# Side-chain replacements in an antibody Fv against a DUF2635 domain-containing protein

The site on this DUF2635 domain-containing protein posed a problem of mixed chemistry: acidic and basic side chains lay among aromatic rings, prolines and loop backbone. A binder had to cover the nonpolar patches while accommodating charges of both signs.

Target sequence: MLVKAAPNIKFPREDKPRNYIEQEPVDVPESAYYHRALLDGDLVPADAVTQAAPAPTAPSAPKPKADTASQASAD

Starting Fv: VH: EVQLVESGGGLVQPKGSLKLSCAASGFTFSNILMNWVRQAPGKGLEWVARIVPKSKNYATYYADSVKDRFTISRDDSQSMLYLQMNNLKTEDTAMYYCVRRGDGTENVISELPFEYWGQGTLVTVSA VL: DIQMTQSTSSLSASLGDRVTISCRASQDISGFLNWYQQKPDGTVKVLIYYADKLQSGVPSRFSGSGSGTDYSLTISNLEQEDIATYFCQQTYLDPLTFGGGTKLEIK

This is the structural model for those sequences.
Amino acid sequence: MLVKAAPNIKFPREDKPRNYIEQEPVDVPESAYYHRALLDGDLVPADAVTQAAPAPTAPSAPKPKADTASQASAD
Amino acid sequence: EVQLVESGGGLVQPKGSLKLSCAASGFTFSNILMNWVRQAPGKGLEWVARIVPKSKNYATYYADSVKDRFTISRDDSQSMLYLQMNNLKTEDTAMYYCVRRGDGTENVISELPFEYWGQGTLVTVSA
Amino acid sequence: DIQMTQSTSSLSASLGDRVTISCRASQDISGFLNWYQQKPDGTVKVLIYYADKLQSGVPSRFSGSGSGTDYSLTISNLEQEDIATYFCQQTYLDPLTFGGGTKLEIK
């Protein structure tokens, strides 16, 4: 999957933790390590051609997922 | 300077509830992922929960030991972090710390250690 | 979950000594390991991150090493202020987990 770091973030590579993903897009394995980074917001999809992250939200009709009893979904 | 001050600890009976607070200052709280860590008396450290910033829809993550009983939340307008604890058990007795990752220098280096710790608030769950 | 084991729960040494504290992960954590110091008053500070990087403001007598599953913290020229409990922590995968701690006492 193609990712880049969020603005002003250096994110360590899984295979070489002293090498950082920055603003230049990088192709990385789909691993639990990188998926956590996407969920935490430290990495973002950098796909200019296709959607890189499988978003659970459908793009066609806006359905609010923010009806959870707790917080988390503010959009 | 970064400051984190916990409050709301106390004595509570099993199956009771308690809400912890953490007042944050000295940084832009709304941009920062926040955590709770606890330490049972005479024991080691245990990560409890984290909540991400608004840009990731305030997503939350929990240790299995507290999942479905604890709720982490935040109020960015007041720079407050919360931990709602329900159905408390004696094994939840601990000092609860509000913690934040380090931010490096010019750029935030992700996965940095927990650099900033509050002084903790004690929760005692006892019949 | 990744279990972190510090096999030595307490350690006694003399001022000026060199001590080594071990930490073992239940799987390869690729160097995503931190070391923390908890003073007797309960205050916690980070010493080492990414296995061997010294945190700013930490004395150079502290050093970290290791890879894969086996990691160590070394304290050279032990000083009175080093009386503390030392914890390792992995940040490779959720849940973030800590070792059980090693209490260091000075004779």
């Amino acid at each position: 999957m193609l990712v880049k770091a969020a603005p002003n973030i250096k994110f360590p590579r899984e295979d070489k933790p002293r090498n950082y993903i920055e603003q230049e897009p990088v192709d990385v394995p789909e691993s639990a390590y990188y998926h956590r980074a996407l969920l935490d917001g430290d990495l973002v999809p950098a796909d200019a051609v296709t959607q890189a992250a499988p978003a659970p939200t459908a793009p066609s009709a806006p359905k609010p997922k923010a009806d959870t009893a707790s917080q988390a979904s503010a959009d | 300077e970064v400051q984190l001050v916990e409050s709301g600890g106390g004595l509570v009976q099993p199956k009771g509830s308690l809400k912890l607070s953490c007042a944050a200052s000295g940084f832009t709280f709304s941009n920062i992922l926040m955590n709770w860590v606890r330490q049972a008396p005479g024991k080691g450290l245990e990560w409890v929960a984290r909540i991400v910033p608004k840009s990731k829809n305030y997503a939350t993550y929990y240790a299995d030991s507290v999942k479905d009983r604890f709720t982490i939340s935040r109020d960015d307008s007041q720079s407050m972090l919360y931990l709602q604890m329900n159905n408390l058990k004696t094994e939840d007795t601990a000092m609860y710390y509000c913690v934040r990752r380090g931010d490096g220098t010019e750029n935030v280096i992700s996965e940095l250690p927990f650099e900033y710790w509050g002084q903790g608030t004690l929760v005692t769950v006892s019949a | 979950d990744i279990q972190m084991t510090q096999s030595t729960s307490s350690l006694s040494a003399s001022l000026g000594d060199r001590v080594t504290i071990s930490c073992r992960a239940s799987q390869d954590i690729s160097g995503f390991l931190n070391w923390y110091q908890q003073k007797p008053d309960g205050t916690v500070k980070v010493l080492i991150y990414y296995a061997d990087k010294l945190q700013s403001g930490v004395p150079s007598r502290f050093s970290g090493s290791g890879s894969g599953t086996d990691y160590s913290l070394t304290i050279s020229n032990l000083e009175q202020e080093d009386i503390a409990t030392y914890f390792c922590q992995q940040t490779y995968l959720d849940p973030l987990t800590f070792g059980g701690g090693t209490k260091l006492e000075i004779k």

All structures were computed, and the effect of each replacement was inferred from predictions rather than measured. Binder residues are labelled VH or VL and numbered sequentially along each chain, without an antibody numbering scheme. Each variant was built on, and compared with, the running best, initially the starting Fv.

## Variant 1

VH V52→T and Y58→F, in CDR-H2, accompanied VL L93→Y, in CDR-L3. VH V52 had packed against target D40 and VL L93 against target A32 and Y33, while VH Y58 had no steady contact. The predicted verdict was detrimental. No reliable pose emerged; tyrosine may have been too bulky against the target helix, but its effect was not isolated.

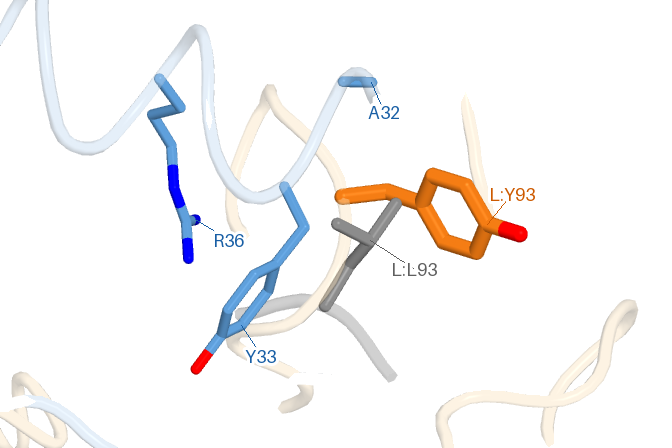
VL L93→Y near target A32, Y33 and R36, with the old side chain gray, the new one orange and target residues blue. Dashes in these pictures mark polar contacts in a single prediction; the description keeps to bonds found in a majority of the models.

## Variant 2

VH Y58→L, at a position without steady contact, was paired with VL F32→I in CDR-L1, where the ring had rested on target P12, P17 and Y33. With these made, the modelled interaction was roughly preserved, and the running best stood.

In a shifted pose, VL I32 kept target P12 and Y33 but lost P17, and VH L58 remained unengaged. VH V52 left target D40, while VL S30 gained a hydrogen bond to the target E14 backbone, possibly offsetting the lost packing.

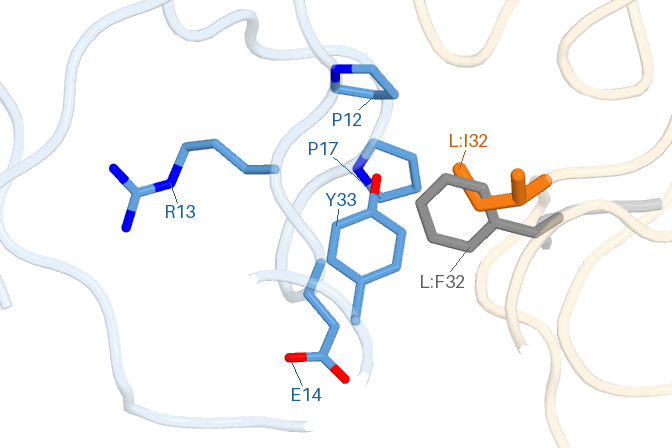
VL F32→I with target P12, R13, E14, P17 and Y33.

## Variant 3

VL F32→Y alone added a hydroxyl to the ring lying on target P12, P17 and Y33. The Fv became a much weaker predicted binder, with no dependable pose. Since isoleucine had been tolerated, this patch probably accepted hydrocarbon but lacked room or a partner for the hydroxyl.

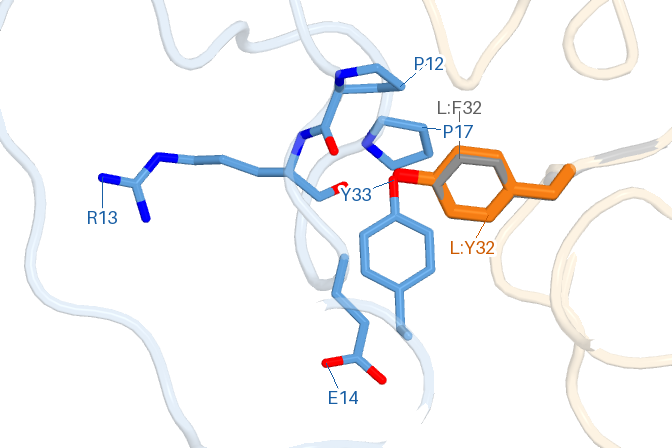
VL F32→Y, overlaid on the earlier pose, with target P12, R13, E14, P17 and Y33.

## Variant 4

VH P53→L, VH R101→E and VL S30→V were combined. VH P53 had no steady contact, VH R101 in CDR-H3 had formed a salt bridge with target D42, and VL S30 had grazed target P17. The combination was a large loss for predicted binding and could not be placed confidently. Charge reversal opposite target D42 was a plausible cause, though not separately tested.

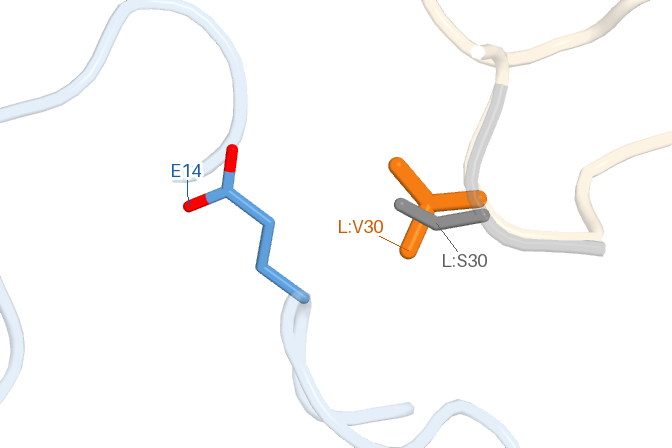
VL S30→V, overlaid on the earlier pose, with target E14.

## Variant 5

VH Y58→R, VL S30→P and VL L93→W altered, respectively, an unengaged position, a marginal contact with target P17, and the packing on target A32 and Y33. Together they lowered predicted affinity, leaving the pose uncertain. Tryptophan may have crowded the helix, as suspected for tyrosine, or proline may have distorted CDR-L1.

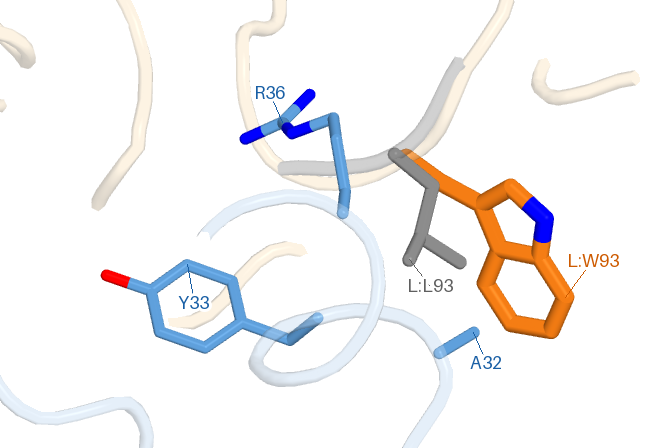
VL L93→W, overlaid on the earlier pose, with target A32, Y33 and R36.

## Variant 6

VH S110→I and E111→L, in CDR-H3, came with VL D94→E. VH S110 had packed on target F11, VH E111 had brushed target P12, and VL D94 had lain against target R36 in a salt bridge. The computed effect was detrimental. Without a credible pose, the greasier CDR-H3 and the longer acid could not be told apart as causes.

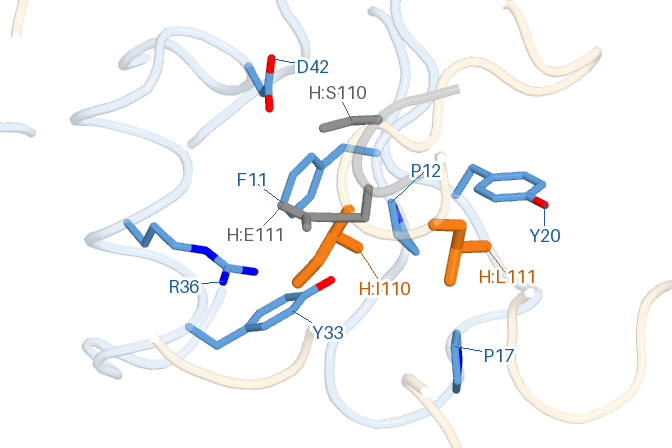
VH S110→I and E111→L, overlaid on the earlier pose, with target F11, P12, P17, Y20, Y33, R36 and D42.

## Variant 7

VL D94→E alone lengthened the acid paired with target R36 by one methylene. Once it was made, the predicted interaction was undermined and the pose became unreliable. Charge was conserved, so aspartate's shorter reach probably mattered. This replacement could by itself have accounted for the preceding result.

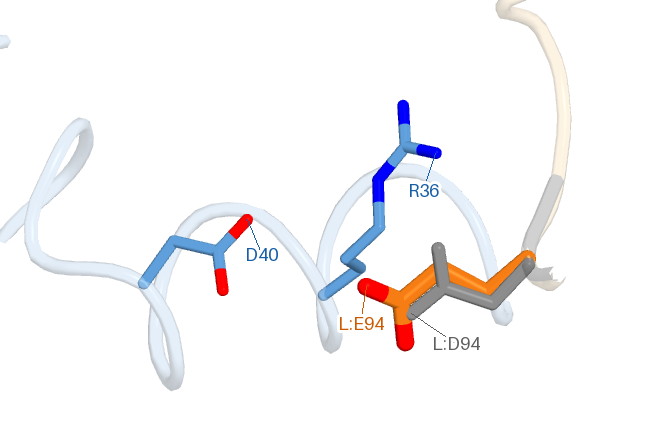
VL D94→E, overlaid on the earlier pose, with target R36 and D40.

## Variant 8

VH Y58→K, R101→N and I109→H replaced an unengaged tyrosine, the salt-bridge partner of target D42, and a residue packed on target K10. The Fv was predicted to become a far weaker binder, and no pose was well supported. Losing the positive charge at VH 101, the nonpolar packing at VH 109, or both may have been responsible.

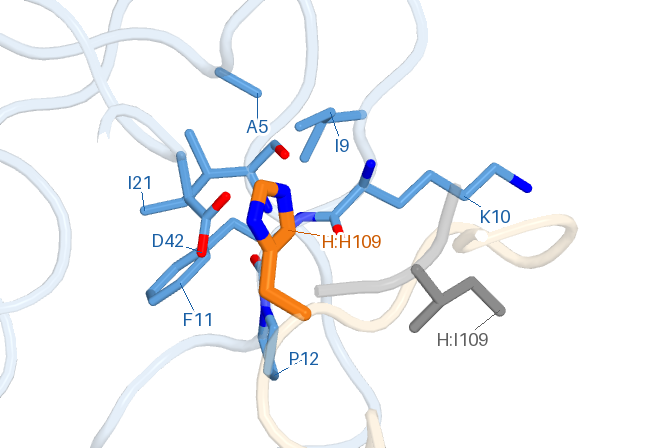
VH I109→H, overlaid on the earlier pose, with target A5, I9, K10, F11, P12, I21 and D42.

## Variant 9

VL S30→D, at the slight contact with target P17, was joined by VL Y92→R. The tyrosine had packed on target E14 and Y33, hydrogen-bonded to E14, and used its backbone to bond to target R36. The pair amounted to a large loss for modelled binding, without a trustworthy pose. Arginine may have sacrificed ring packing while bringing like charge near target R36, and aspartate may have repelled target E14.

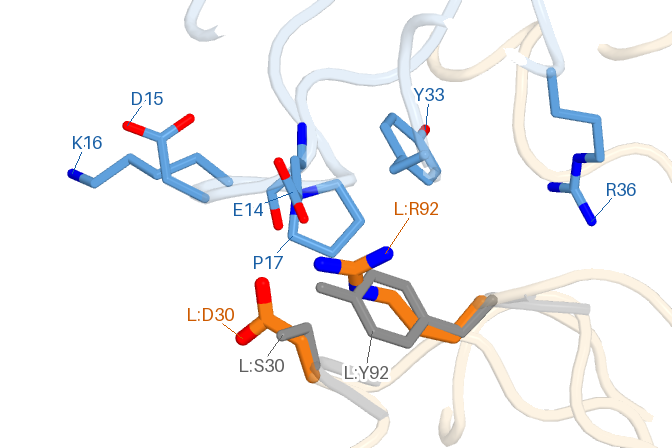
VL Y92→R and S30→D, overlaid on the earlier pose, with target E14, D15, K16, P17, Y33 and R36.

## Variant 10

VL S30→N alone replaced the serine that had only skimmed target P17. It raised predicted affinity, and the variant became the running best. The pose shifted, and VL N30 hydrogen-bonded to the target E14 backbone. A neutral amide probably suited this acidic stretch of loop, offering a donor with more reach than serine and no negative charge.

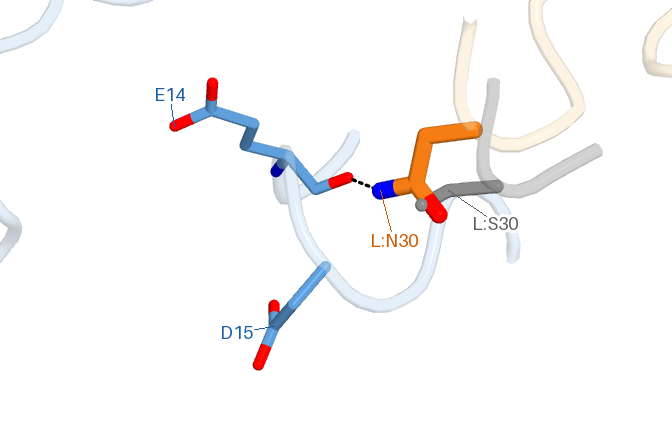
VL S30→N with target E14 and D15.

## Variant 11

VH K56→S, VH E111→D and VL L93→D were combined. In the running best, VH K56 packed on target G41 and VL L93 on target A32 and Y33. VH E111 lay on target F11 and P12 and formed a salt bridge with R36, though close to the like-charged D42.

The variant was computed to be strongly detrimental and had no settled pose. Shorter side chains may have fallen out of reach, and a carboxylate at VL 93 was probably ill suited to a nonpolar patch.

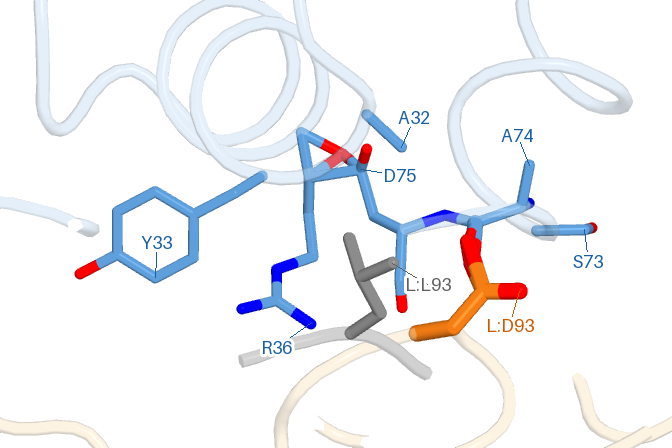
VL L93→D with target A32, Y33, R36, S73, A74 and D75.

## Variant 12

VH L33→F, VH I109→M and VL F32→I exchanged one nonpolar side chain for another at each position. VH L33 in CDR-H1 had touched target D40; VH I109, target K10 and Y20; and VL F32, target P12, P17 and Y33. The modelled interaction was severely undermined, with no reliable placement. The earlier tolerance of VL I32 cast suspicion on the VH replacements, although the background had since changed.

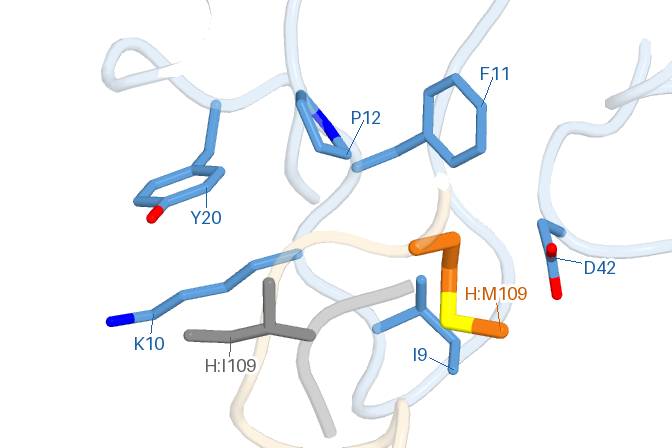
VH I109→M, overlaid on the earlier pose, with target I9, K10, F11, P12, Y20 and D42.

## Variant 13

VH R101→Y removed the partner of target D42, and VL T91→I altered a CDR-L3 residue whose backbone bonded to target R36. The Fv became a much weaker binder in prediction, again lacking a dependable pose. Every variant that gave up VH R101 had fared very poorly, consistent with an important salt bridge, but each carried other replacements too.

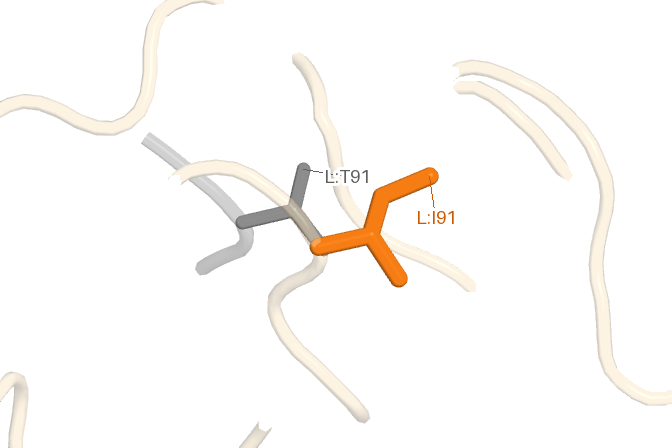
VL T91→I, with no target residue near enough to be drawn.

## Variant 14

VL G31→E, in CDR-L1, was paired with VL K53→N, in CDR-L2. The glycine had no steady contact, and the lysine had sat near the like-charged target R18. The pair was a gain for predicted binding and was carried forward.

VL E31 formed a salt bridge with target R18, which VL N53 only grazed, while VH V108 lost its backbone bond with target N8 and its packing on I9. Adding attraction and removing repulsion at the same arginine probably outweighed those losses, although neither replacement was tested alone.

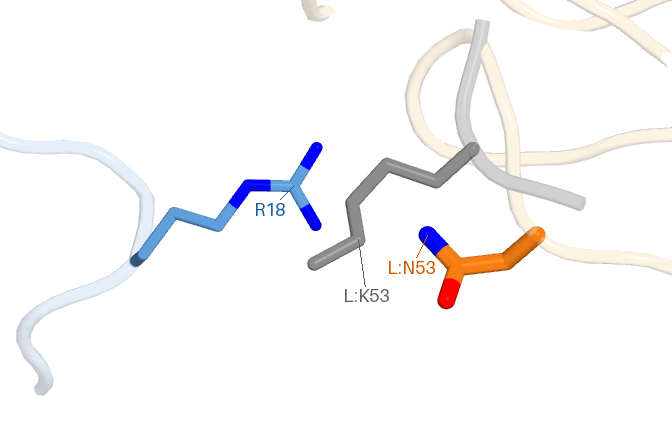
VL K53→N with target R18.

## Variant 15

VH N31→R and S55→P changed CDR-H1 and CDR-H2 positions without steady target contacts. They left predicted affinity about unchanged and were not retained. Neither new residue engaged the target, which probably explained the indifference, although VH K56 gained packing on target L39 and VH V108 on target I9.

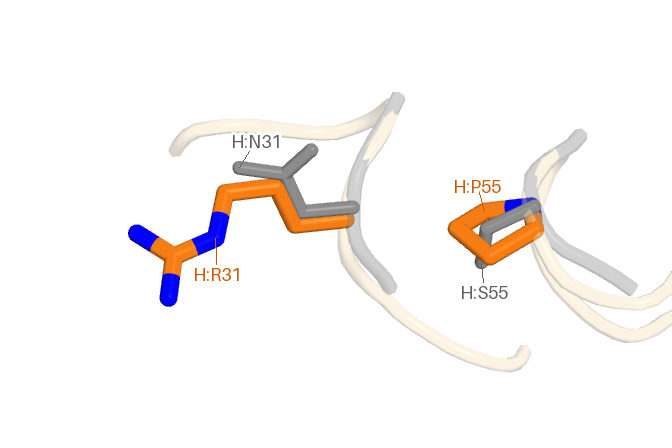
VH N31→R and S55→P, with the old binder overlaid on the new pose and no target residue near enough to be drawn.

## Variant 16

VH V108→G, VL N53→T and VL T91→S were introduced together. VH V108 and VL N53 had been in marginal contact with target K10 and R18, respectively, and the VL T91 backbone had bonded to target R36. The predicted verdict was beneficial, and all three entered the running best.

In a shifted pose, VH G108 formed a backbone-to-backbone hydrogen bond with target K10, VL S91 kept the bond to target R36, and VL T53 had no steady contact. VH K56 gained target L39, while VH S110 left target F11. Glycine may have let CDR-H3 approach the target backbone more closely, but its share was not isolated.

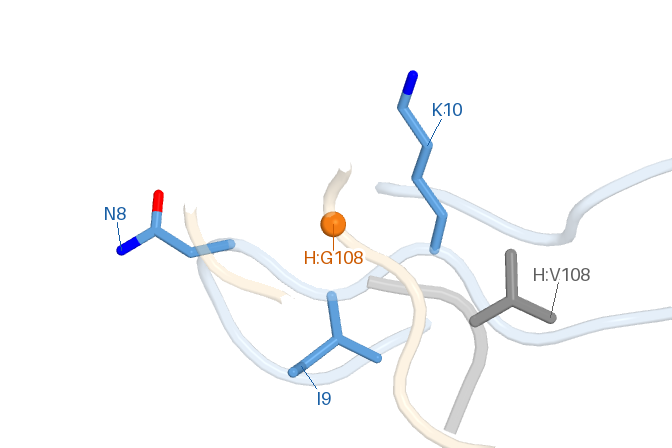
VH V108→G, with the old binder overlaid on the new pose, near target N8, I9 and K10.

## Variant 17

VH I109→V alone trimmed one carbon from the side chain packed on target Y20. Once it was made, the predicted interaction was strengthened, giving a new running best.

Valine kept that contact as the pose shifted. VH E111 gained packing on target Y20 and VH L112 on target Y33, while VH S110 lost target I9 and VL F32 lost target P12. The smaller branched side chain probably let its neighbours settle against the two tyrosines.

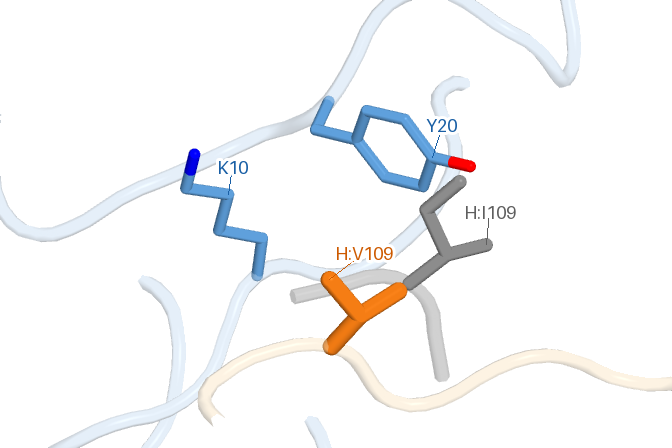
VH I109→V, with the old binder overlaid on the new pose, near target K10 and Y20.

## Variant 18

VH S110→N replaced a serine that hydrogen-bonded to target D42 and paired backbone to backbone with target K10. The Fv became a weaker predicted binder, and the replacement was dropped.

VH N110 lost those bonds and only brushed target K10 and P12. As the pose moved, VH L112 lost its packing on target Y33 and VL Y50 on target R18, though VL F32 regained target P12. The larger amide probably did not fit where serine had.

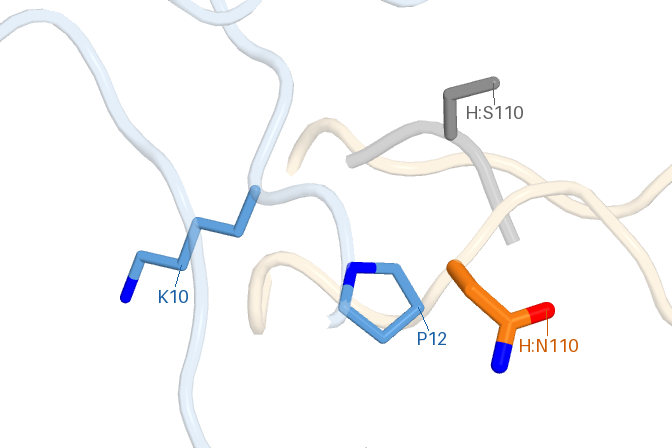
VH S110→N, with the old binder overlaid on the new pose, near target K10 and P12.

## The resulting design and the target's preferences

Variant 17 was best overall, with a confidently modelled interface and far better predicted binding than the start. It carried VH V108→G and I109→V, with VL S30→N, G31→E, K53→T and T91→S.

Final Fv: VH: EVQLVESGGGLVQPKGSLKLSCAASGFTFSNILMNWVRQAPGKGLEWVARIVPKSKNYATYYADSVKDRFTISRDDSQSMLYLQMNNLKTEDTAMYYCVRRGDGTENGVSELPFEYWGQGTLVTVSA VL: DIQMTQSTSSLSASLGDRVTISCRASQDINEFLNWYQQKPDGTVKVLIYYADTLQSGVPSRFSGSGSGTDYSLTISNLEQEDIATYFCQQSYLDPLTFGGGTKLEIK

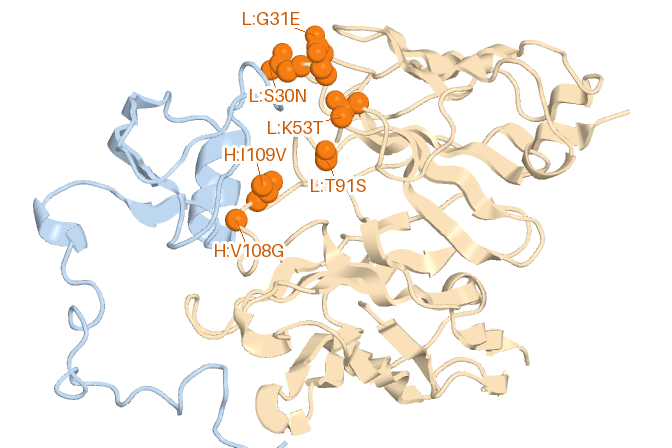
The final complex, with the target pale blue, the binder pale orange and side chains differing from the start as orange spheres.

The predictions favored complementary charge: VH R50 against target D40, VH R101 against target D42, and acids at VL 31 and 52 around target R18. That arginine also hydrogen-bonded to neutral VL T53 in the final model. Beside target R36, VL 94 preferred aspartate to glutamate, although its final contact was packing. A neutral amide was favored at VL 30, though its bond to target E14 did not persist in the final model.

Along target K10 and Y20, the models favored a compact CDR-H3, with glycine at VH 108 and serine at VH 110 pairing with the target backbone and valine at VH 109 packing on the ring. Target Y33 was covered by VH L112 and VL F32, Y92 and L93, while the backbones of VL 91 and 92 held target R36.

The clearest replacements to avoid, each predicted to weaken binding alone, were tyrosine at VL 32, glutamate at VL 94 and asparagine at VH 110. Combined variants also argued, less directly, against giving up VH R101 or VL Y92, placing a bulky or charged residue at VL 93, or keeping a positive charge beside target R18.